Interviewer: The target is an ATP-binding protein from Succinimonas.

Target sequence: MITIQIPASMEQILVLRKNISEALPEQYRELTFKAELITEELLTNICKYAKNDTTLKVSFACGMSFIDRHPAFLIELADTGNEHNPFIHLKTSGIEGSIEERSIGGVGLHLVEEMASHFVYSWVDSKNKIQIFLNVE

Starting nanobody, numbered sequentially: DVQLVESGGGLVQPGGSLRLSCAASESVSDFDYRAWYRQGPGEQRELVAVIQYDGTTWYADSVKGRFTISRDNAKNMVYLLMSNLRPEDTAVYYCNRGSDSPWGQGTQVTVSS

Here is the predicted structure of the unmutated complex.
């Protein structure tokens, strides 16, 4: 898997789509559309939280991998911005108050939550890292 | 700080058409995708249609060929044209553009004879 560095700007989506197309095997070409939508959501989220910080760096990688012994296409984005987990859900007591499943940011990453087979957020080496797995079978 | 307001819902007979609108309070050209979701009675919210930065669209299988998503960047508007409506399309429809906005009020679509 080859990692590329890009600035936090939406014009980079064309570069990321090219990388996806080149990394996704021909037999799994039907996943291109889903991979591109998810990648667009991830990049949009980073660009929003970058708030025009031109020093913020983004790294991208994609390629075939495995999750739980199933072959999967992996999409990975990492950024040097402030720590922010878009998958955090506010847990509430079901006994006394209203139950709320949404994150404090209101929504999370909707396309990821709807379309990904598995997703992981981590804060490592002072970077936000999101890994998305799309099962190919 | 960007708010999205849904409108255009209503009561329609099976086979009818409606156009939903999603107005933004500020320019949203900095965000590459816009999406419509729907939530029927007692159901989870589901993704219906997406329009990407370059105009590329995606549709859930249940609405392919019947729904068309479009956008007018000059007016900060996203639309969902719904044709050949069925009773199972009855839902509250929401538009969204990413992780930082709470869900709006939505617009009710009711398909009933």
């Amino acid at each position: 898997m080859i990692t590329i560095q890009i600035p936090a700007s939406m014009e980079q989506i064309l570069v990321l789509r090219k990388n996806i197309s080149e990394a996704l095997p021909e037999q799994y070409r039907e996943l291109t559309f889903k991979a591109e939508l998810i990648t667009e959501e991830l990049l949009t989220n980073i660009c929003k939280y970058a708030k025009n910080d031109t020093t913020l760096k983004v790294s991208f990688a994609c390629g075939m991998s495995f999750i739980d012994r199933h072959p999967a296409f992996l999409i990975e984005l990492a950024d040097t911005g402030n720590e922010h987990n878009p998958f955090i859900h506010l847990k509430t007591s079901g006994i006394e108050g209203s139950i709320e499943e949404r994150s404090i940011g209101g929504v999370g990453l909707h396309l990821v939550e709807e379309m990904a087979s598995h997703f992981v957020y981590s804060w490592v080496d002072s970077k936000n890292k999101i890994q998305i797995f799309l099962n190919v079978e | 700080d960007v708010q999205l307001v849904e409108s255009g819902g209503g009561l329609v007979q099976p086979g009818g058409s409606l156009r939903l609108s999603c107005a933004a309070s500020e320019s949203v050209s900095d965000f590459d995708y816009r999406a419509w979701y729907r939530q029927g009675p007692g159901e989870q919210r589901e993704l219906v249609a997406v329009i990407q930065y370059d105009g590329t669209t995606w549709y859930a299988d249940s609405v392919k060929g019947r729904f068309t998503i479009s956008r007018d960047n000059a007016k900060n508007m996203v639309y969902l044209l719904m044709s050949n409506l069925r009773p199972e399309d009855t839902a509250v429809y929401y538009c969204n553009r990413g992780s930082d906005s709470p869900w709006g009020q939505g617009t009710q679509v009711t398909v009933s004879s």

Designer: All structures and outcomes here are computed, not measured experimentally.

Interviewer: The first trial is T56R, in the binder's CDR2. Is weaker binding predicted?

Designer: No, better binding is predicted. Threonine has no consistent contact, whereas arginine lies against the target's F33 and forms a salt bridge with its E36. That probably outweighs approaching the target's positive R17 and losing contacts at binder Y53 and S99. This becomes the template, the design that further mutations build on.

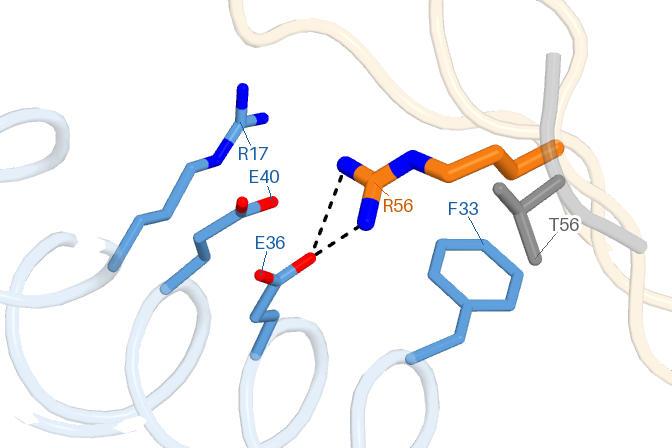
T56R beside target R17, F33, E36 and E40, with the old side chain gray, the new one orange and target residues blue. Each close-up shows one of several predicted models, with close polar atoms joined by dashes; some don't hold up in repeat predictions, and the text doesn't count them.

Interviewer: Is V50N in CDR2, with S101D in CDR3, an improvement or a regression?

Designer: A large predicted regression, with no reliable docking, so both are dropped. Binder V50 rests on the target's L37, while S101 only grazes its V107. Polar asparagine may suit that hydrophobic contact poorly, but the two effects can't be separated.

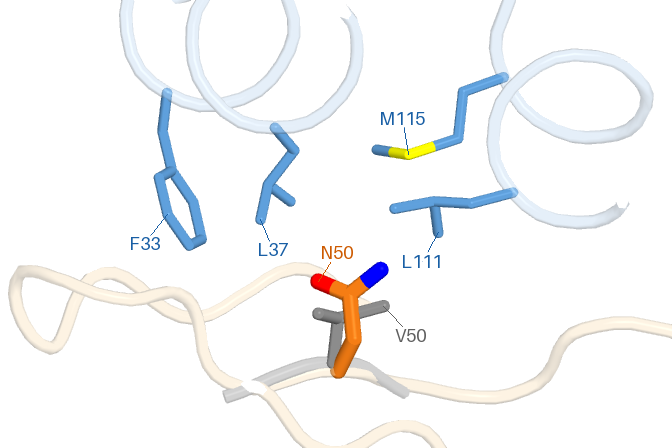
V50N overlaid on the earlier pose, with target F33, L37, L111 and M115.

Interviewer: Should R56A be considered a downgrade?

Designer: Yes, a severe one in the predictions, leaving no dependable pose. Alanine cannot pair with the target's E36 and offers its F33 little surface, which may explain why it fares so badly. Arginine stays.

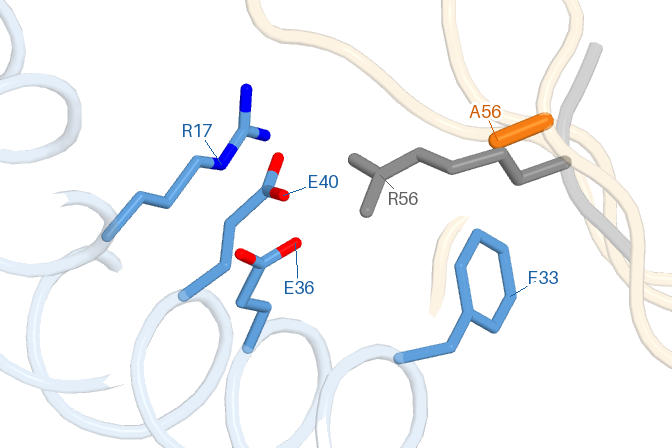
R56A with target R17, F33, E36 and E40.

Interviewer: Is D54G, in CDR2, expected to bind less well?

Designer: Yes, weaker binding is expected, so the template stands. Aspartate only brushes the target's R17, and glycine makes no lasting contact. Lost charge attraction or a looser loop could matter, but the contacts explain little.

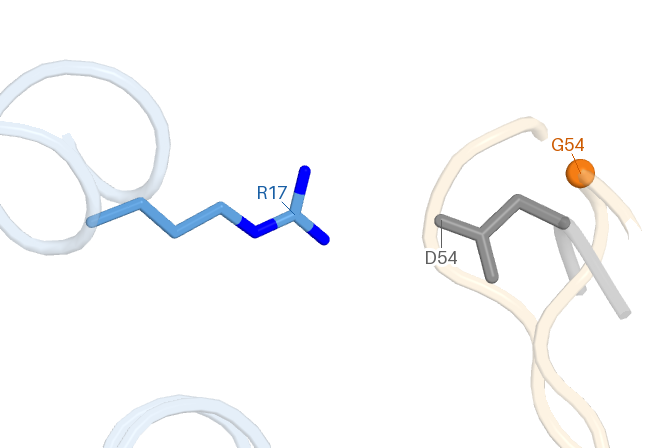
D54G with target R17.

Interviewer: Is S99L, in CDR3, predicted to improve binding or set it back?

Designer: Neither; it is predicted to perform on par. Serine's backbone hydrogen bond to the target's K48 gives way to leucine packing against target T44, N45, V107 and G108. The exchange seems even, and the template keeps serine.

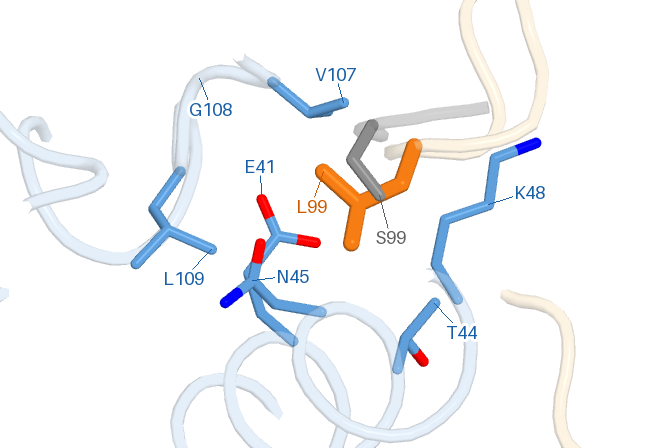
S99L with target E41, T44, N45, K48, V107, G108 and L109.

Interviewer: Is R56S with S99T a downgrade?

Designer: Yes, a predicted downgrade, and neither is kept. Binder S56 still meets the target's F33 but loses the E36 salt bridge. Binder T99 trades the hydrogen bond to target K48 for faint contacts around it. Either loss could contribute.

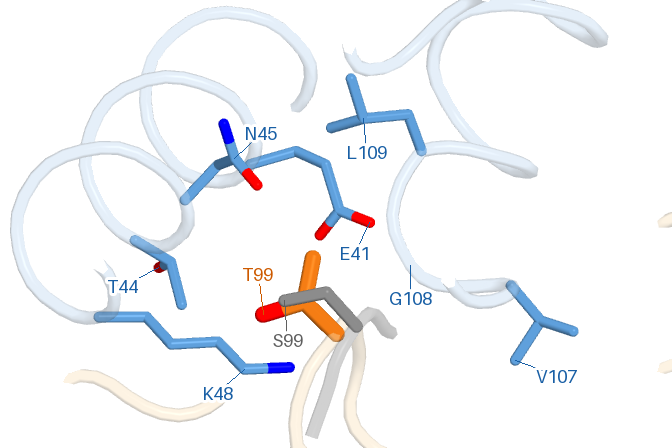
S99T with target E41, T44, N45, K48, V107, G108 and L109.

Interviewer: Is weaker binding expected from D54N with T57R, both in CDR2?

Designer: Yes, weaker binding is predicted, and the template is unchanged. Asparagine loses the light touch on the target's R17, while binder position 57 merely skims target F33 with either residue. As with D54G, a negative charge disappears, though its role isn't isolated here.

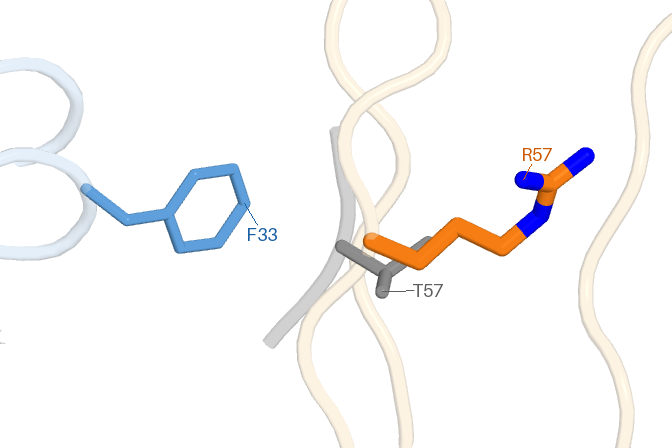
T57R with target F33.

Interviewer: Is D32G, in CDR1, an improvement or a regression?

Designer: A predicted improvement, making it the new template. Aspartate has no stable contact, and glycine only brushes the target's R17 and E40. Its neighbours gain more: binder F31 makes a backbone hydrogen bond to R17, and binder Y33 adds one to E40 and packs against it.

Binder Q52 loses its hydrogen bond to E40 and W103 its contact with target H110, while R56 no longer crowds R17. Removing a negative charge near E40 may let the loop settle closer.

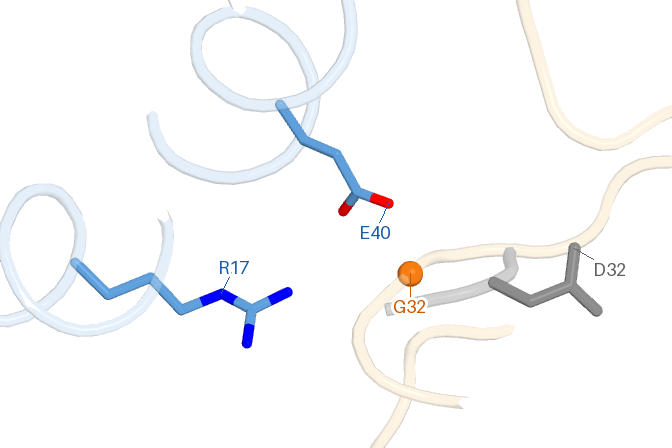
D32G with target R17 and E40.

Interviewer: Should Y53V with R56I, both in CDR2, count as a downgrade?

Designer: Yes, the prediction is a downgrade, so both are discarded. Tyrosine lies against the target's R17, whereas valine hardly reaches it or L14. Isoleucine retains the contact with target F33 but cannot pair with E36. Binder F31 gains packing on target E11 and L14 but loses its hydrogen bond to R17. The result fits a preference for arginine at 56 without isolating it.

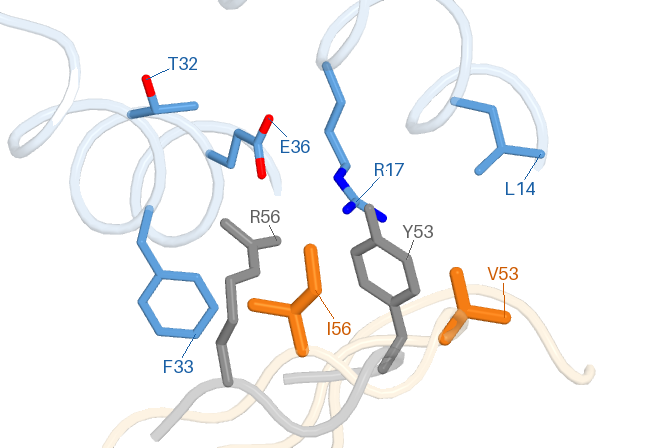
R56I and Y53V with target L14, R17, T32, F33 and E36.

Interviewer: Would Y33D in CDR1, with P102H in CDR3, be expected to bind less well?

Designer: Yes, far weaker binding is expected, without a credible pose, and neither carries forward. Binder Y33 packs against target L37, E40 and L111, and hydrogen-bonds to E41 and, through the backbone, to E40. Aspartate would remove the ring and put negative charge beside two glutamates. Binder P102 has no regular contact, so Y33D is the likelier cause.

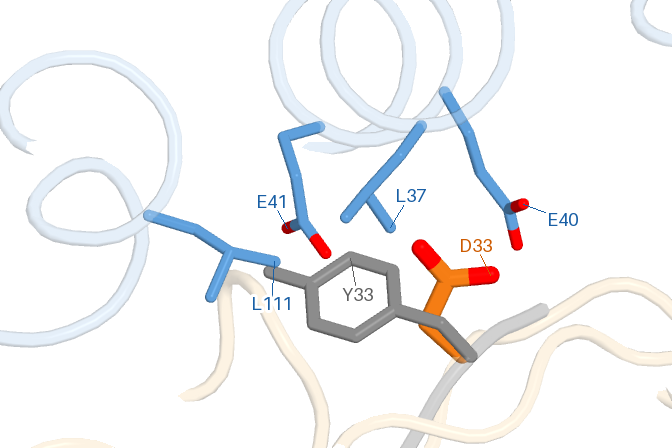
Y33D with target L37, E40, E41 and L111.

Interviewer: And Y33D with S99L: improvement or regression?

Designer: A large predicted regression, again with no trustworthy pose, so the template holds. S99L alone was neutral on an earlier template, which points to losing the binder's tyrosine more than to disturbing S99's bond with target K48.

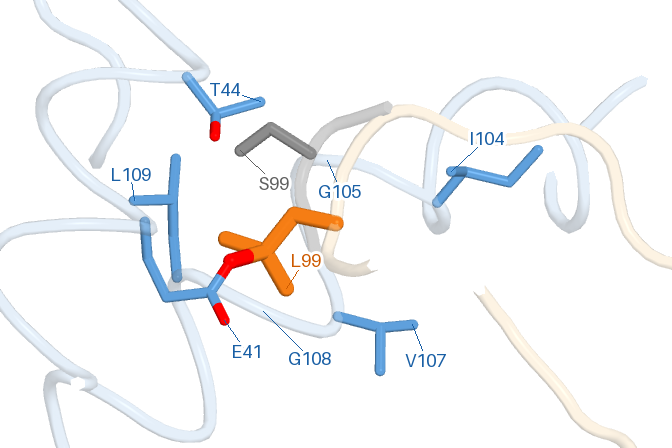
S99L with target E41, T44, I104, G105, V107, G108 and L109.

Interviewer: Is G32A with S101Y a downgrade?

Designer: No, the prediction is essentially a lateral move, and it isn't adopted. Alanine just grazes the target's E40, and tyrosine loses serine's slight contact with target V107. Binder F31 gains packing on target L14, and binder R97 gains a salt bridge to E40 and a hydrogen bond to target T44. The contacts don't explain why these gains bring no benefit.

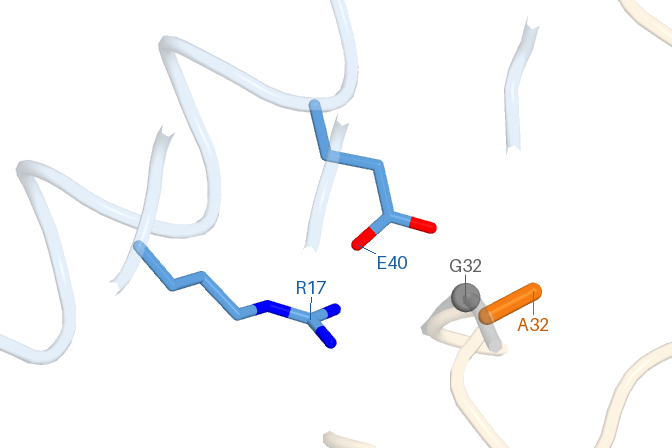
G32A with target R17 and E40.

Interviewer: Is weaker binding expected from G32L with S101G?

Designer: No, stronger binding is predicted, and this becomes the template. Leucine packs against the target's M10 and E40, where glycine offers almost nothing, while binder G101 lightly touches target K48. The pose shifts: binder F31 meets target E11, and R97 bonds with target E40 and T44. Binder Y33, S99 and D100 give up interactions with target E41, K48 and T44, respectively.

The R97 gains also appeared in the neutral G32A and S101Y pair, so leucine's packing is a plausible difference, though S101G may contribute.

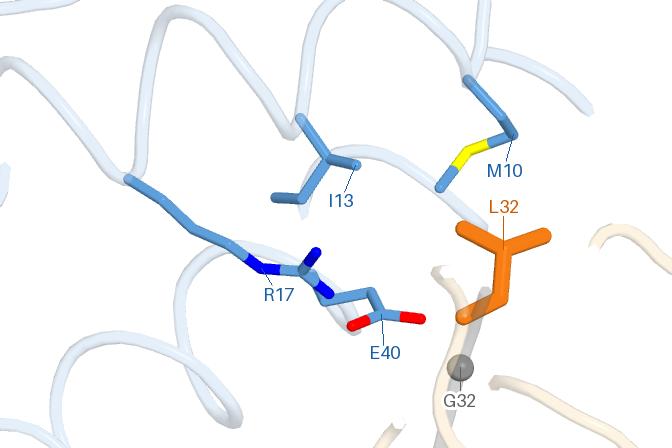
G32L with target M10, I13, R17 and E40.

Interviewer: Is Q52L with D54S, both in CDR2, an improvement or a regression?

Designer: A steep predicted regression, with no convincing docking, so both are dropped. Binder Q52 rests against the target's F33, and D54 now has no persistent contact. Branched leucine might fit poorly, or aspartate might support the loop's shape, but the contacts leave this unresolved.

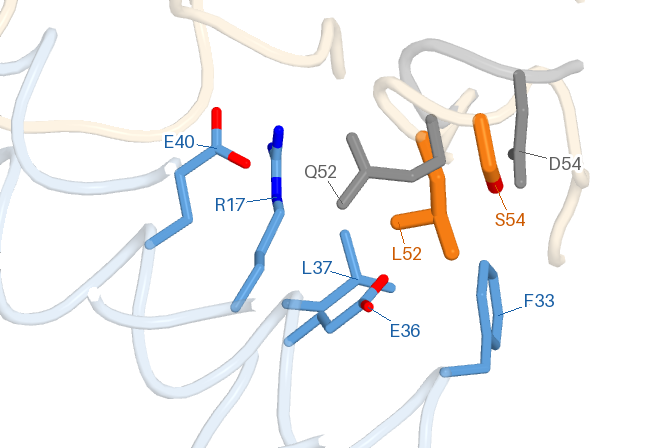
Q52L and D54S overlaid on the earlier pose, with target R17, F33, E36, L37 and E40.

Interviewer: Should Y33E be considered a downgrade?

Designer: Yes, a major predicted downgrade, with no reliable pose, and tyrosine stays. This single mutation shows that the position matters in itself. Like aspartate, glutamate probably cannot replace the ring's packing on target L37 and L111, and is likely repelled by E40 and E41.

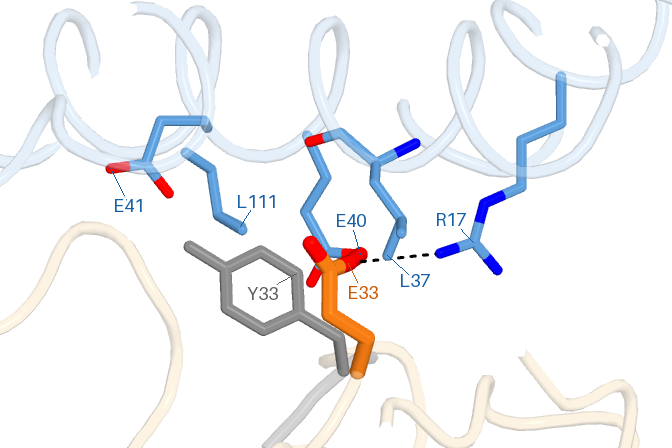
Y33E with target R17, L37, E40, E41 and L111.

Interviewer: Which design is best overall?

Designer: The one carrying D32L, T56R and S101G. It is predicted to bind far better than the start, with a confidently modelled interface.

Its sequence: DVQLVESGGGLVQPGGSLRLSCAASESVSDFLYRAWYRQGPGEQRELVAVIQYDGRTWYADSVKGRFTISRDNAKNMVYLLMSNLRPEDTAVYYCNRGSDGPWGQGTQVTVSS

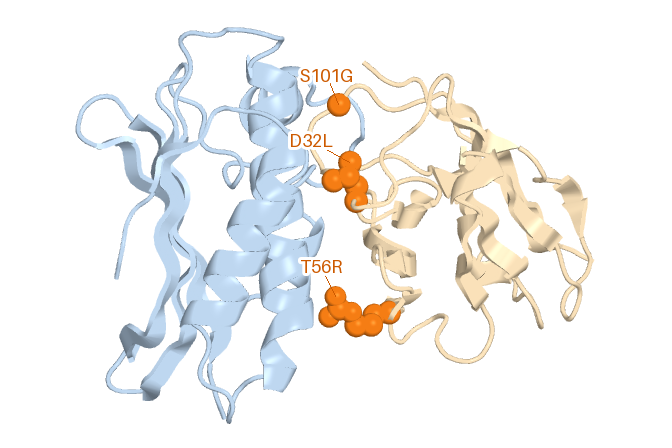
The final complex, with the target pale blue, the binder pale orange and side chains that differ from the start as orange spheres.

Interviewer: What does this target want from a binder?

Designer: The predictions favor hydrophobic cover for its helices. Binder Y33 and V50 cover target L37, Y33 and framework L47 meet L111, and W58 lies against target F33 and M115. Binder F31 and L32 extend that cover to target M10. Of these positions, the evidence is clearest for keeping tyrosine at 33.

They also favor positive partners for the target's glutamates: binder R56 for E36 and R97 for E40, although R97 itself is never varied. Binder position 99 accepts serine or leucine.

They disfavor acidic residues at binder positions 32 and especially 33, and replacing R56 or D54. Changes to V50, Q52 and Y53 also call for caution, though those fare poorly only in pairs, never having been tried alone.